Engineer: The site on this Pseudomonas UDP-glycosyltransferase family protein mixes hydrophobic side chains with charges of both signs, across strands and loops. A binder has to cover the greasy parts while giving the polar groups suitable partners. Ours is a helical minibinder of 63 residues.

Target: MSYINTDLLLTAPVDLTLLAQAMAPEHEDNCPVSCLQDSYFEGVGHRVVLESFGPQGSYDTPEESINVLLDAVEQLPQALKPLWQACTQKTMDIGFRSDELSHSLTYPLCFGTLARMHILGIDLAITVY

Starting binder: MTEKELYEKYLEEFQEFFENEMKDAKDARRFTKKKLAEAKSETESAIILMIARGFYYEYFKKQ

Backbone model:
């Protein structure tokens, strides 16, 4: 089982476009966060998918990816905090590929990272493909 | 279309892009974003994301 990437999944009853633009500015070539999706789905609401994606692609570990996404959330302007608080879903979704390996793999998430997620109201999910 | 038919459709589109057009990881992200913008439901989006993660793994993480 090998790490692929981490997504920050947001769902809200209100438009999240300004939030997504603040976290993933389209004009910056070296932005460590990108917005994969900013959509509305009937029965679900407004949906934003943000990923940790740097100039060289994704990061090597969940810890690195999550810290990049957390930095972007923590740097949100005060004016946009109501949009963050309006989200009914805030999930860090860690993606793994189900490959058979002859040895164990360990991907630590330290207490400090988990504490930041708790303060921000972010749930942890693991998706295996 | 069924979920199986949607899966096969997007699988073919991603395979064609990754084998013949993709230049780098930024290009792969742009293609994925384009396909997600075409999605008409949360189910269709989940299928696209699943396929995109598989191709990203094969081309950028496996080696």
């Amino acid at each position: 089982m090998s790490y692929i990437n981490t997504d920050l999944l947001l769902t809200a009853p209100v438009d999240l476009t300004l939030l997504a633009q603040a976290m993933a500015p389209e004009h910056e070539d070296n932005c460590p966060v990108s917005c994969l999706q900013d959509s509305y789905f009937e029965g679900v609401g407004h949906r934003v998918v943000l990923e940790s994606f740097g100039p060289q692609g994704s990061y090597d570990t969940p810890e690195e990816s999550i810290n990049v996404l957390l930095d972007a959330v923590e740097q949100l302007p005060q004016a946009l905090k109501p949009l963050w608080q309006a989200c009914t879903q805030k999930t860090m979704d860690i993606g793994f590929r189900s490959d058979e390996l002859s040895h164990s793999l360990t991907y630590p998430l330290c207490f400090g990272t988990l504490a930041r997620m708790h303060i921000l109201g972010i749930d942890l999910a693991i998706t295996v493909y | 279309m069924t979920e199986k038919e949607l899966y096969e459709k997007y699988l073919e589109e991603f395979q064609e892009f990754f084998e013949n057009e993709m230049k780098d990881a930024k290009d792969a992200r742009r293609f994925t974003k384009k396909k997600l913008a075409e999605a008409k439901s949360e189910t269709e989006s989940a299928i696209i994301l699943m396929i995109a993660r598989g191709f990203y793994y094969e081309y950028f993480k496996k080696q």

Analyst: All structures here, and all gains or losses in binding, are computed rather than measured. Each round makes swaps in the template, the best binder so far, and is compared with it.

Engineer: After R to H at position 53, does the binder hold the target more or less avidly?

Analyst: Apparently neither; predicted binding is about unchanged, so the template stays. On helix 3, histidine still rests against target I4 and Y129, and a hydrogen bond to target D7 replaces arginine's salt bridge.

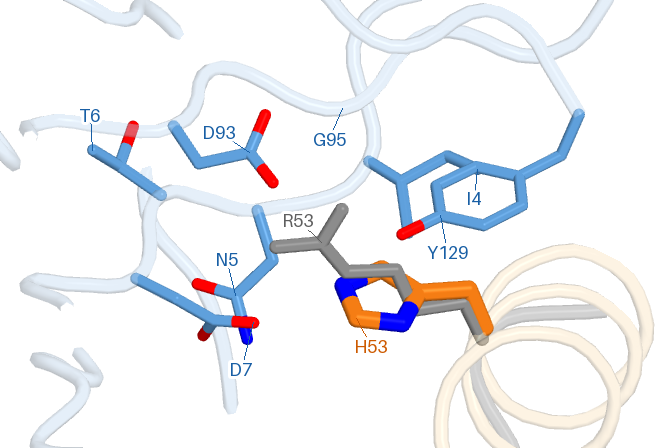
R to H at position 53, with the old side chain gray, the new one orange, and target residues, including I4, D7 and Y129, blue. Throughout, dashed lines are the polar contacts of just the one model drawn; some don't hold up in repeat predictions, and the text doesn't count them.

Engineer: Would R to L at position 53 give me a better binder?

Analyst: No, a far worse one is predicted. Leucine keeps the packing with target I4 and Y129 but offers D7 nothing. Set beside histidine, this suggests that a polar partner for that carboxylate matters.

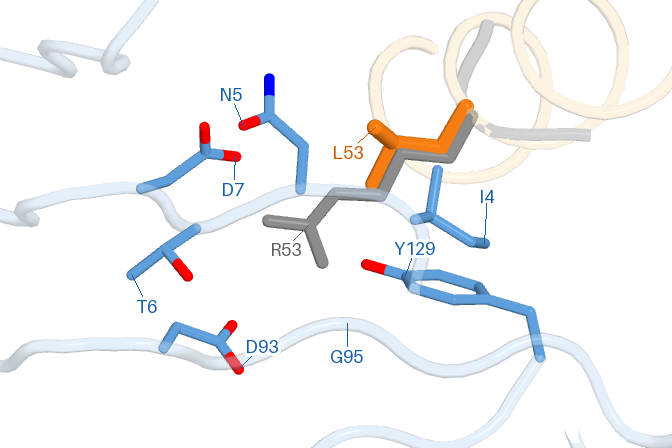
R to L at position 53, near target I4, D7 and Y129.

Engineer: Is binding better with K to L at position 26, K to E at position 33 and E to M at position 42?

Analyst: No, it is modelled as about the same, and none is kept. On helix 2, binder L26 settles against target F53, while E33 still touches target L36 but loses the salt bridge to target E26. On helix 3, M42 trades a salt bridge with target R47 for packing against F41, V44 and R47. Gains and losses may cancel.

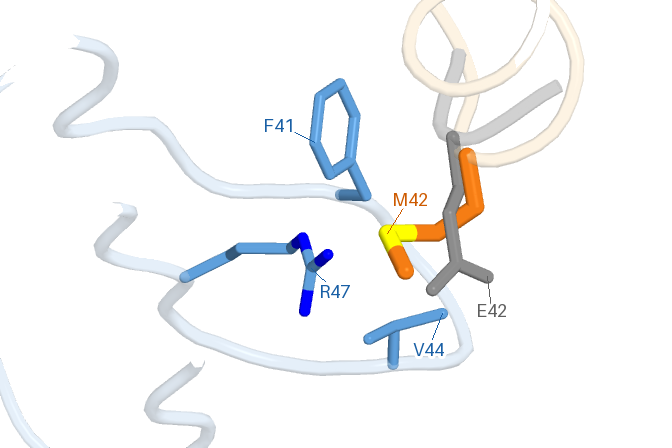
E to M at position 42, near target F41, V44 and R47.

Engineer: How does Y to R at position 57 alter recognition?

Analyst: Predicted recognition worsens sharply. This helix 3 tyrosine lies against target S2, I4, R97 and D99, hydrogen bonding to D99. Arginine bonds to S2 instead and brings positive charge close to R97, which probably repels it.

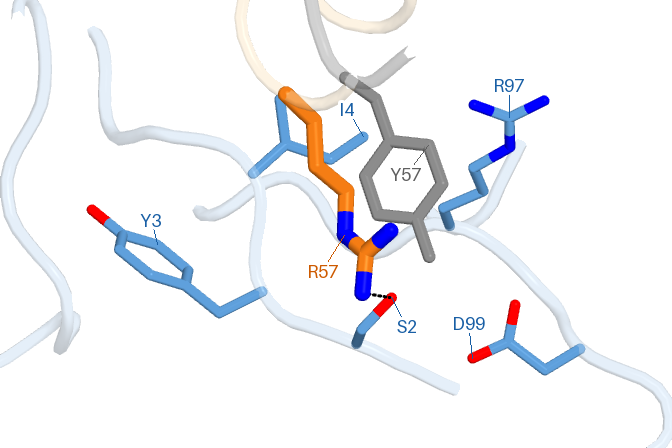
Y to R at position 57, near target S2, I4, R97 and D99.

Engineer: Is Y to F at position 56 expected to keep, gain or lose binding?

Analyst: It is expected to gain, and F56 enters the template. Removing the hydroxyl costs a hydrogen bond from helix 3 to the backbone of target S58, but the ring now covers both G57 and S58. A plain ring may sit more snugly on this loop.

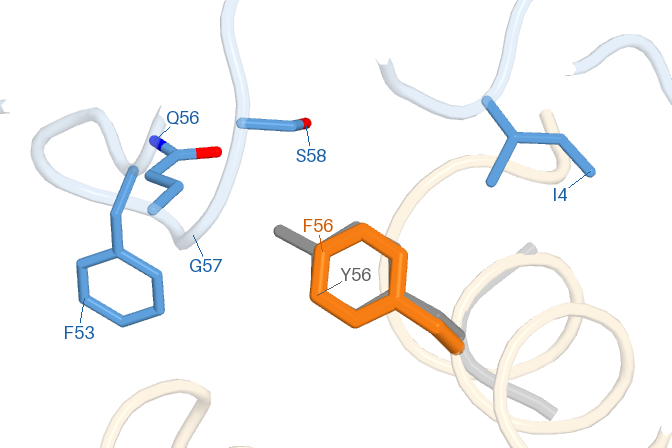
Y to F at position 56, near target G57 and S58.

Engineer: After R to Q at position 29, is binding more or less avid?

Analyst: Much less avid, the prediction says. On helix 2, arginine leans on target S34 and F53; glutamine keeps F53 and hydrogen bonds to target S34 and E51. Those local contacts don't explain the drop, although binder K61 also loses contacts with target I4 and S58.

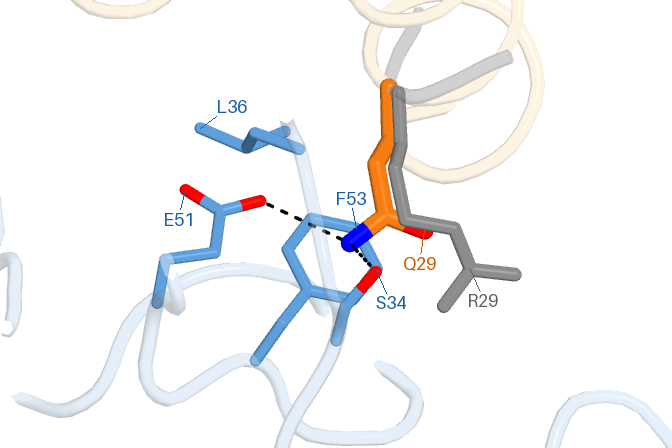
R to Q at position 29, near target S34, E51 and F53.

Engineer: Would ordering K to L at position 33 get me a better binder?

Analyst: No, it is predicted to be far worse. Lysine lies against target L36, but the leucine variant cannot be placed reliably on the target, so there are no new contacts to interpret.

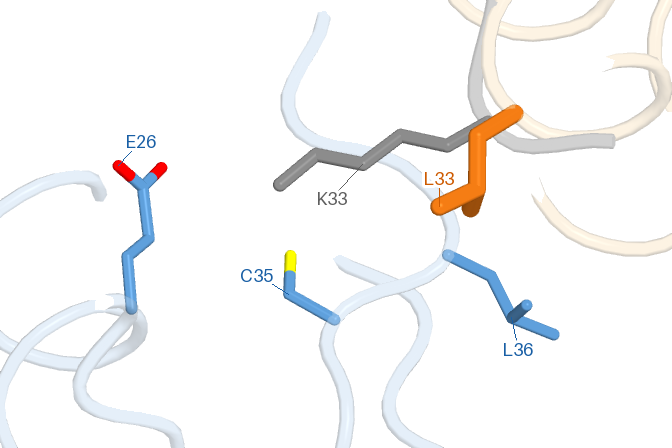
K to L at position 33, near target E26, C35 and L36.

Engineer: Does it bind better with L to E at position 36, E to L at position 42 and L to M at position 49?

Analyst: No, computed binding is far worse, and the binder sits differently. Its L36, on helix 2, nestles against target L36 and Q37, whereas glutamate only hydrogen bonds to Q37. Binder L42 still meets target V44, and M49 on helix 3 loses a glancing touch with target L36. Charge at a hydrophobic contact may hurt, but no swap is isolated.

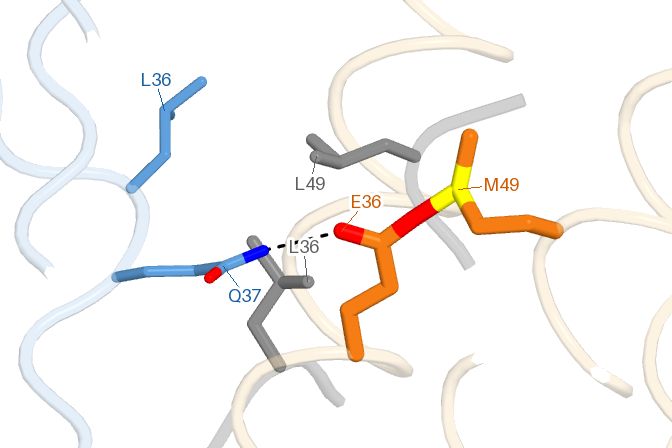
L to E at position 36 and L to M at position 49, near target L36 and Q37.

Engineer: How do L to I at position 36, A to N at position 39 and R to G at position 53 alter recognition?

Analyst: It worsens greatly in the model. Isoleucine keeps target Q37 but loses target L36, and loop residue 39 goes from marginal contact to nothing lasting. Glycine gives up target Y129 and salt bridges to D7 and E51, hardly reaching I4. That is a plausible cause, though all three swaps may contribute.

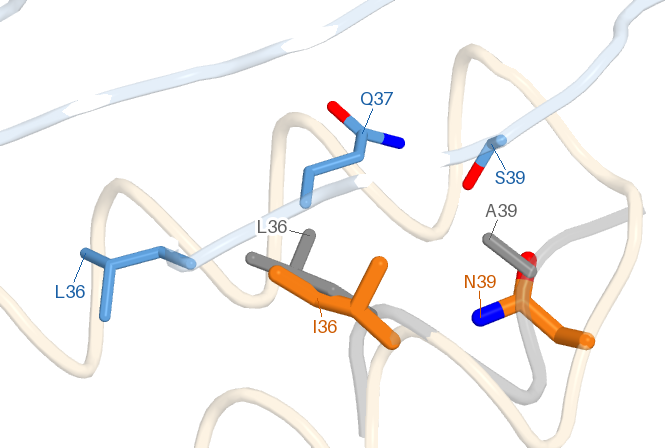
L to I at position 36 and A to N at position 39, near target L36, Q37 and S39.

Engineer: Should K to W at position 33, S to M at position 41 and R to L at position 53 keep, gain or lose binding?

Analyst: A heavy loss is expected. Loop residue S41 only grazes target F41, while binder K33 and R53 make firmer contacts. The variant has no dependable placement to examine, but leucine at 53 is already damaging alone in the starting binder.

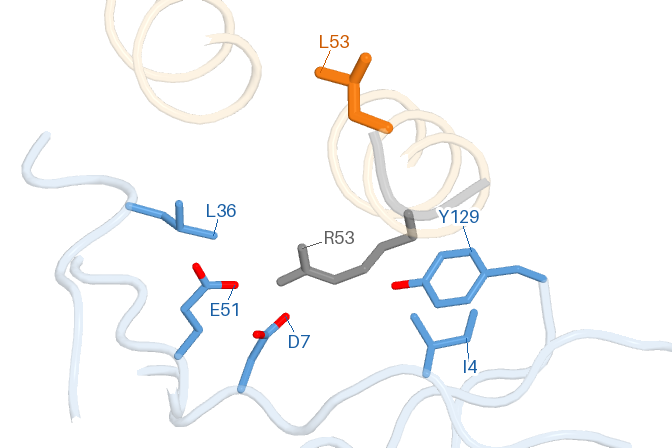
R to L at position 53, overlaid on the earlier design's pose, near target I4, D7, E51 and Y129.

Engineer: After F to M at position 56, is binding more or less avid?

Analyst: Less avid, by prediction. Methionine finds no stable contact where the ring covers target G57 and S58, suggesting that this loop prefers a flat, rigid partner.

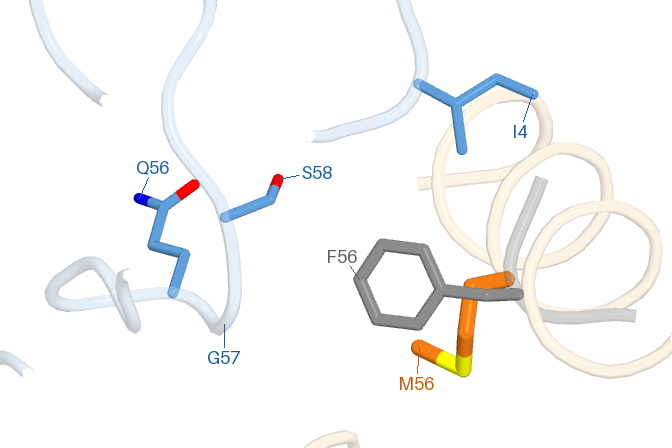
F to M at position 56, near target G57 and S58.

Engineer: Would K to Y at position 26 give me a better binder?

Analyst: No, an equivalent one is predicted, so lysine stays. Both touch target F53. Tyrosine drops hydrogen bonds to target N30 and the D29 backbone, which seem dispensable.

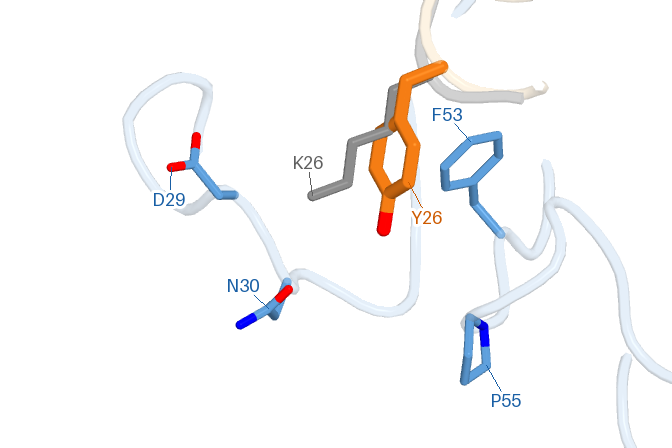
K to Y at position 26, near target D29, N30 and F53.

Engineer: Does it bind better with R to N at position 53?

Analyst: No, modelled binding is worse. Asparagine retains target I4 and Y129 and hydrogen bonds to Y129, but the salt bridges to D7 and E51 vanish. Polarity alone seems insufficient without the reach to engage D7.

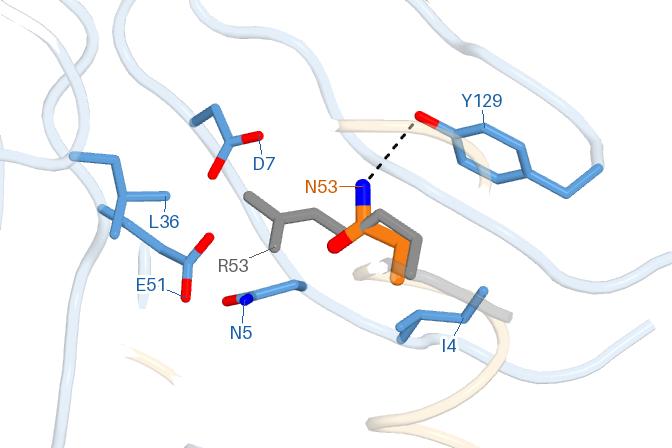
R to N at position 53, near target I4, D7, E51 and Y129.

Engineer: How does K to P at position 61 alter recognition?

Analyst: Predicted recognition worsens. Near the end of helix 3, lysine touches target I4 and hydrogen bonds to S58 and the Y59 backbone. Proline holds none of these, lacks a hydrogen bond donor and may disturb the helix.

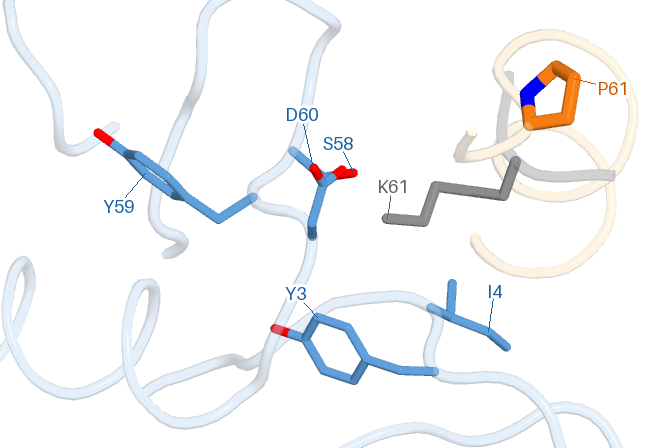
K to P at position 61, near target I4, S58 and Y59.

Engineer: Should E to D at position 16, R to Q at position 29 and A to D at position 46 keep, gain or lose binding?

Analyst: A gain is expected, and all three join the template. Position 16, on helix 1, has no lasting target contact either way. Binder Q29 again hydrogen bonds to target S34 and E51. On helix 3, D46 forms a salt bridge with target R47 where alanine has no steady partner. Since Q29 alone fares badly, its companions presumably compensate, perhaps through that bridge, but neither is tested separately.

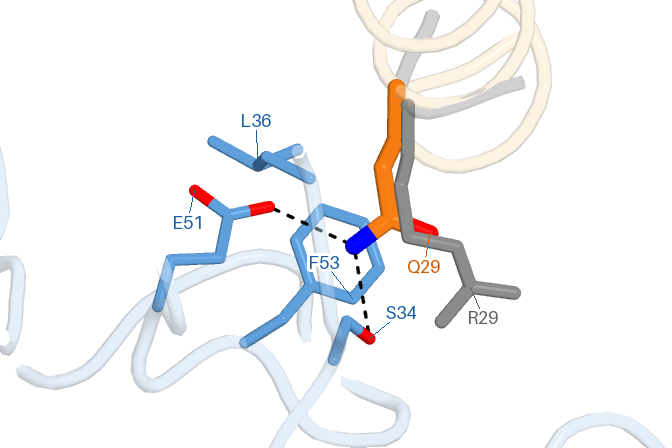
R to Q at position 29, near target S34, E51 and F53.

Engineer: After D to S at position 27, is binding more or less avid?

Analyst: Neither, by prediction, so aspartate stays. This helix 2 position has no persistent contact with the target in either form.

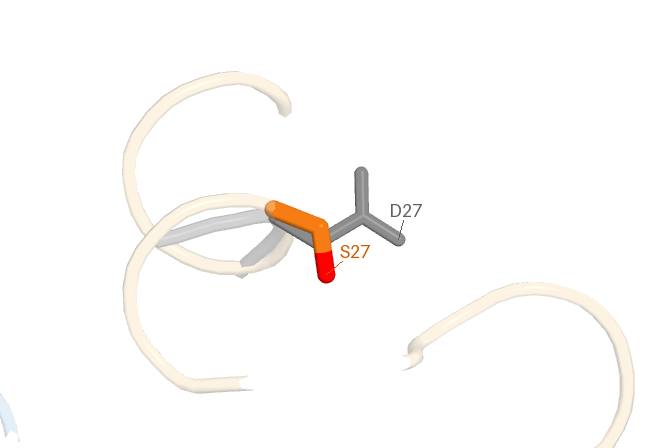
D to S at position 27, with no target residue close enough to draw.

Engineer: Would K to H at position 26, M to V at position 50 and E to D at position 58 give me a better binder?

Analyst: No, a worse one is predicted. Histidine keeps target F53, and on helix 3 valine keeps target Y129, but the shorter D58 loses the salt bridge to target R97. Reach may be the problem, though the swaps cannot be separated.

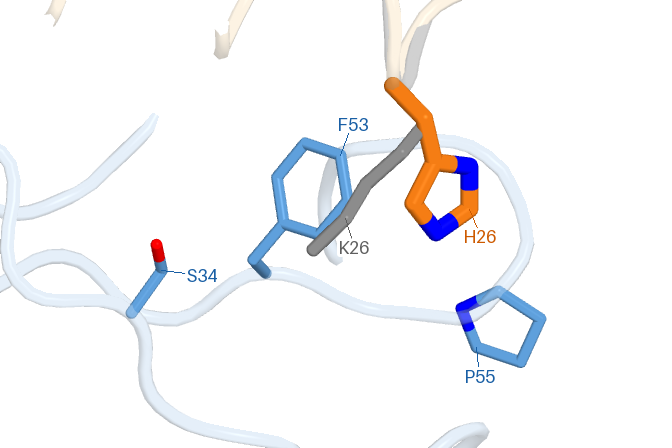
K to H at position 26, near target S34, F53 and P55.

Engineer: Does it bind better with K to R at position 61?

Analyst: No, computed binding is about the same, and lysine stays. Arginine keeps the bond to target Y59, exchanging the I4 and S58 contacts for a hydrogen bond to the Y3 backbone and a salt bridge with D60, apparently an even trade.

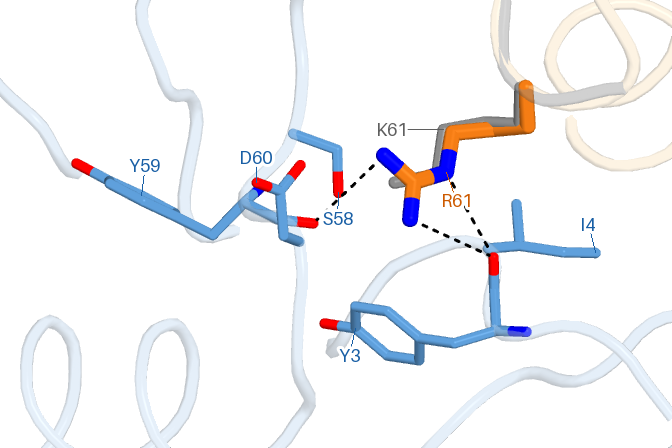
K to R at position 61, near target Y3, Y59 and D60.

Engineer: Which design comes out best?

Analyst: The one carrying Y to F at position 56, E to D at position 16, R to Q at position 29 and A to D at position 46. It is predicted to bind far better than the start, with a confidently modelled interface.

Final binder: MTEKELYEKYLEEFQDFFENEMKDAKDAQRFTKKKLAEAKSETESDIILMIARGFFYEYFKKQ

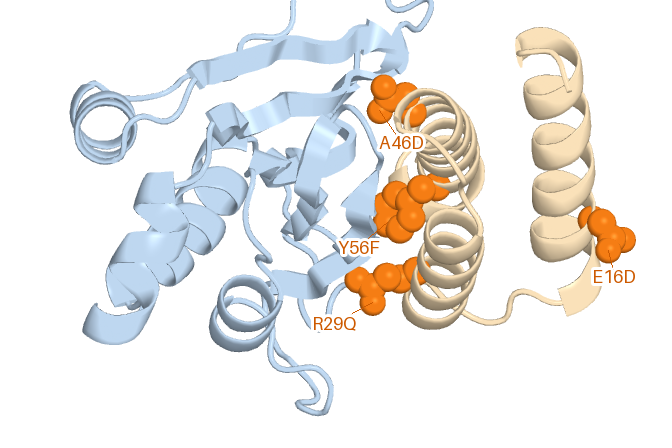
The final complex, with the target pale blue, the binder pale orange and side chains that differ from the start as orange spheres.

Engineer: What does this target want from a binder?

Analyst: The predictions favor an interface carried largely by helix 3. Position 53 wants arginine or histidine, packing against target I4 and Y129 while engaging D7. Position 56 favors phenylalanine on the target loop, 57 tyrosine beside target D99, and 61 a long, positive hydrogen bond donor. Acids at 42 and 46 pair with target R47, and glutamate at 58 with target R97, though their individual worth is uncertain. Binder S45 hydrogen bonds to target Q37, and M50 covers target Y129.

On helix 2, the favored design has leucine at 36 and lysine at 33 against target L36, while 26 tolerates several side chains against target F53. Glutamine at 29 is favored only alongside its companion swaps. The predictions argue against losing the target D7 contact from 53, leucine at 33, methionine at 56, arginine at 57 beside target R97, and proline at 61.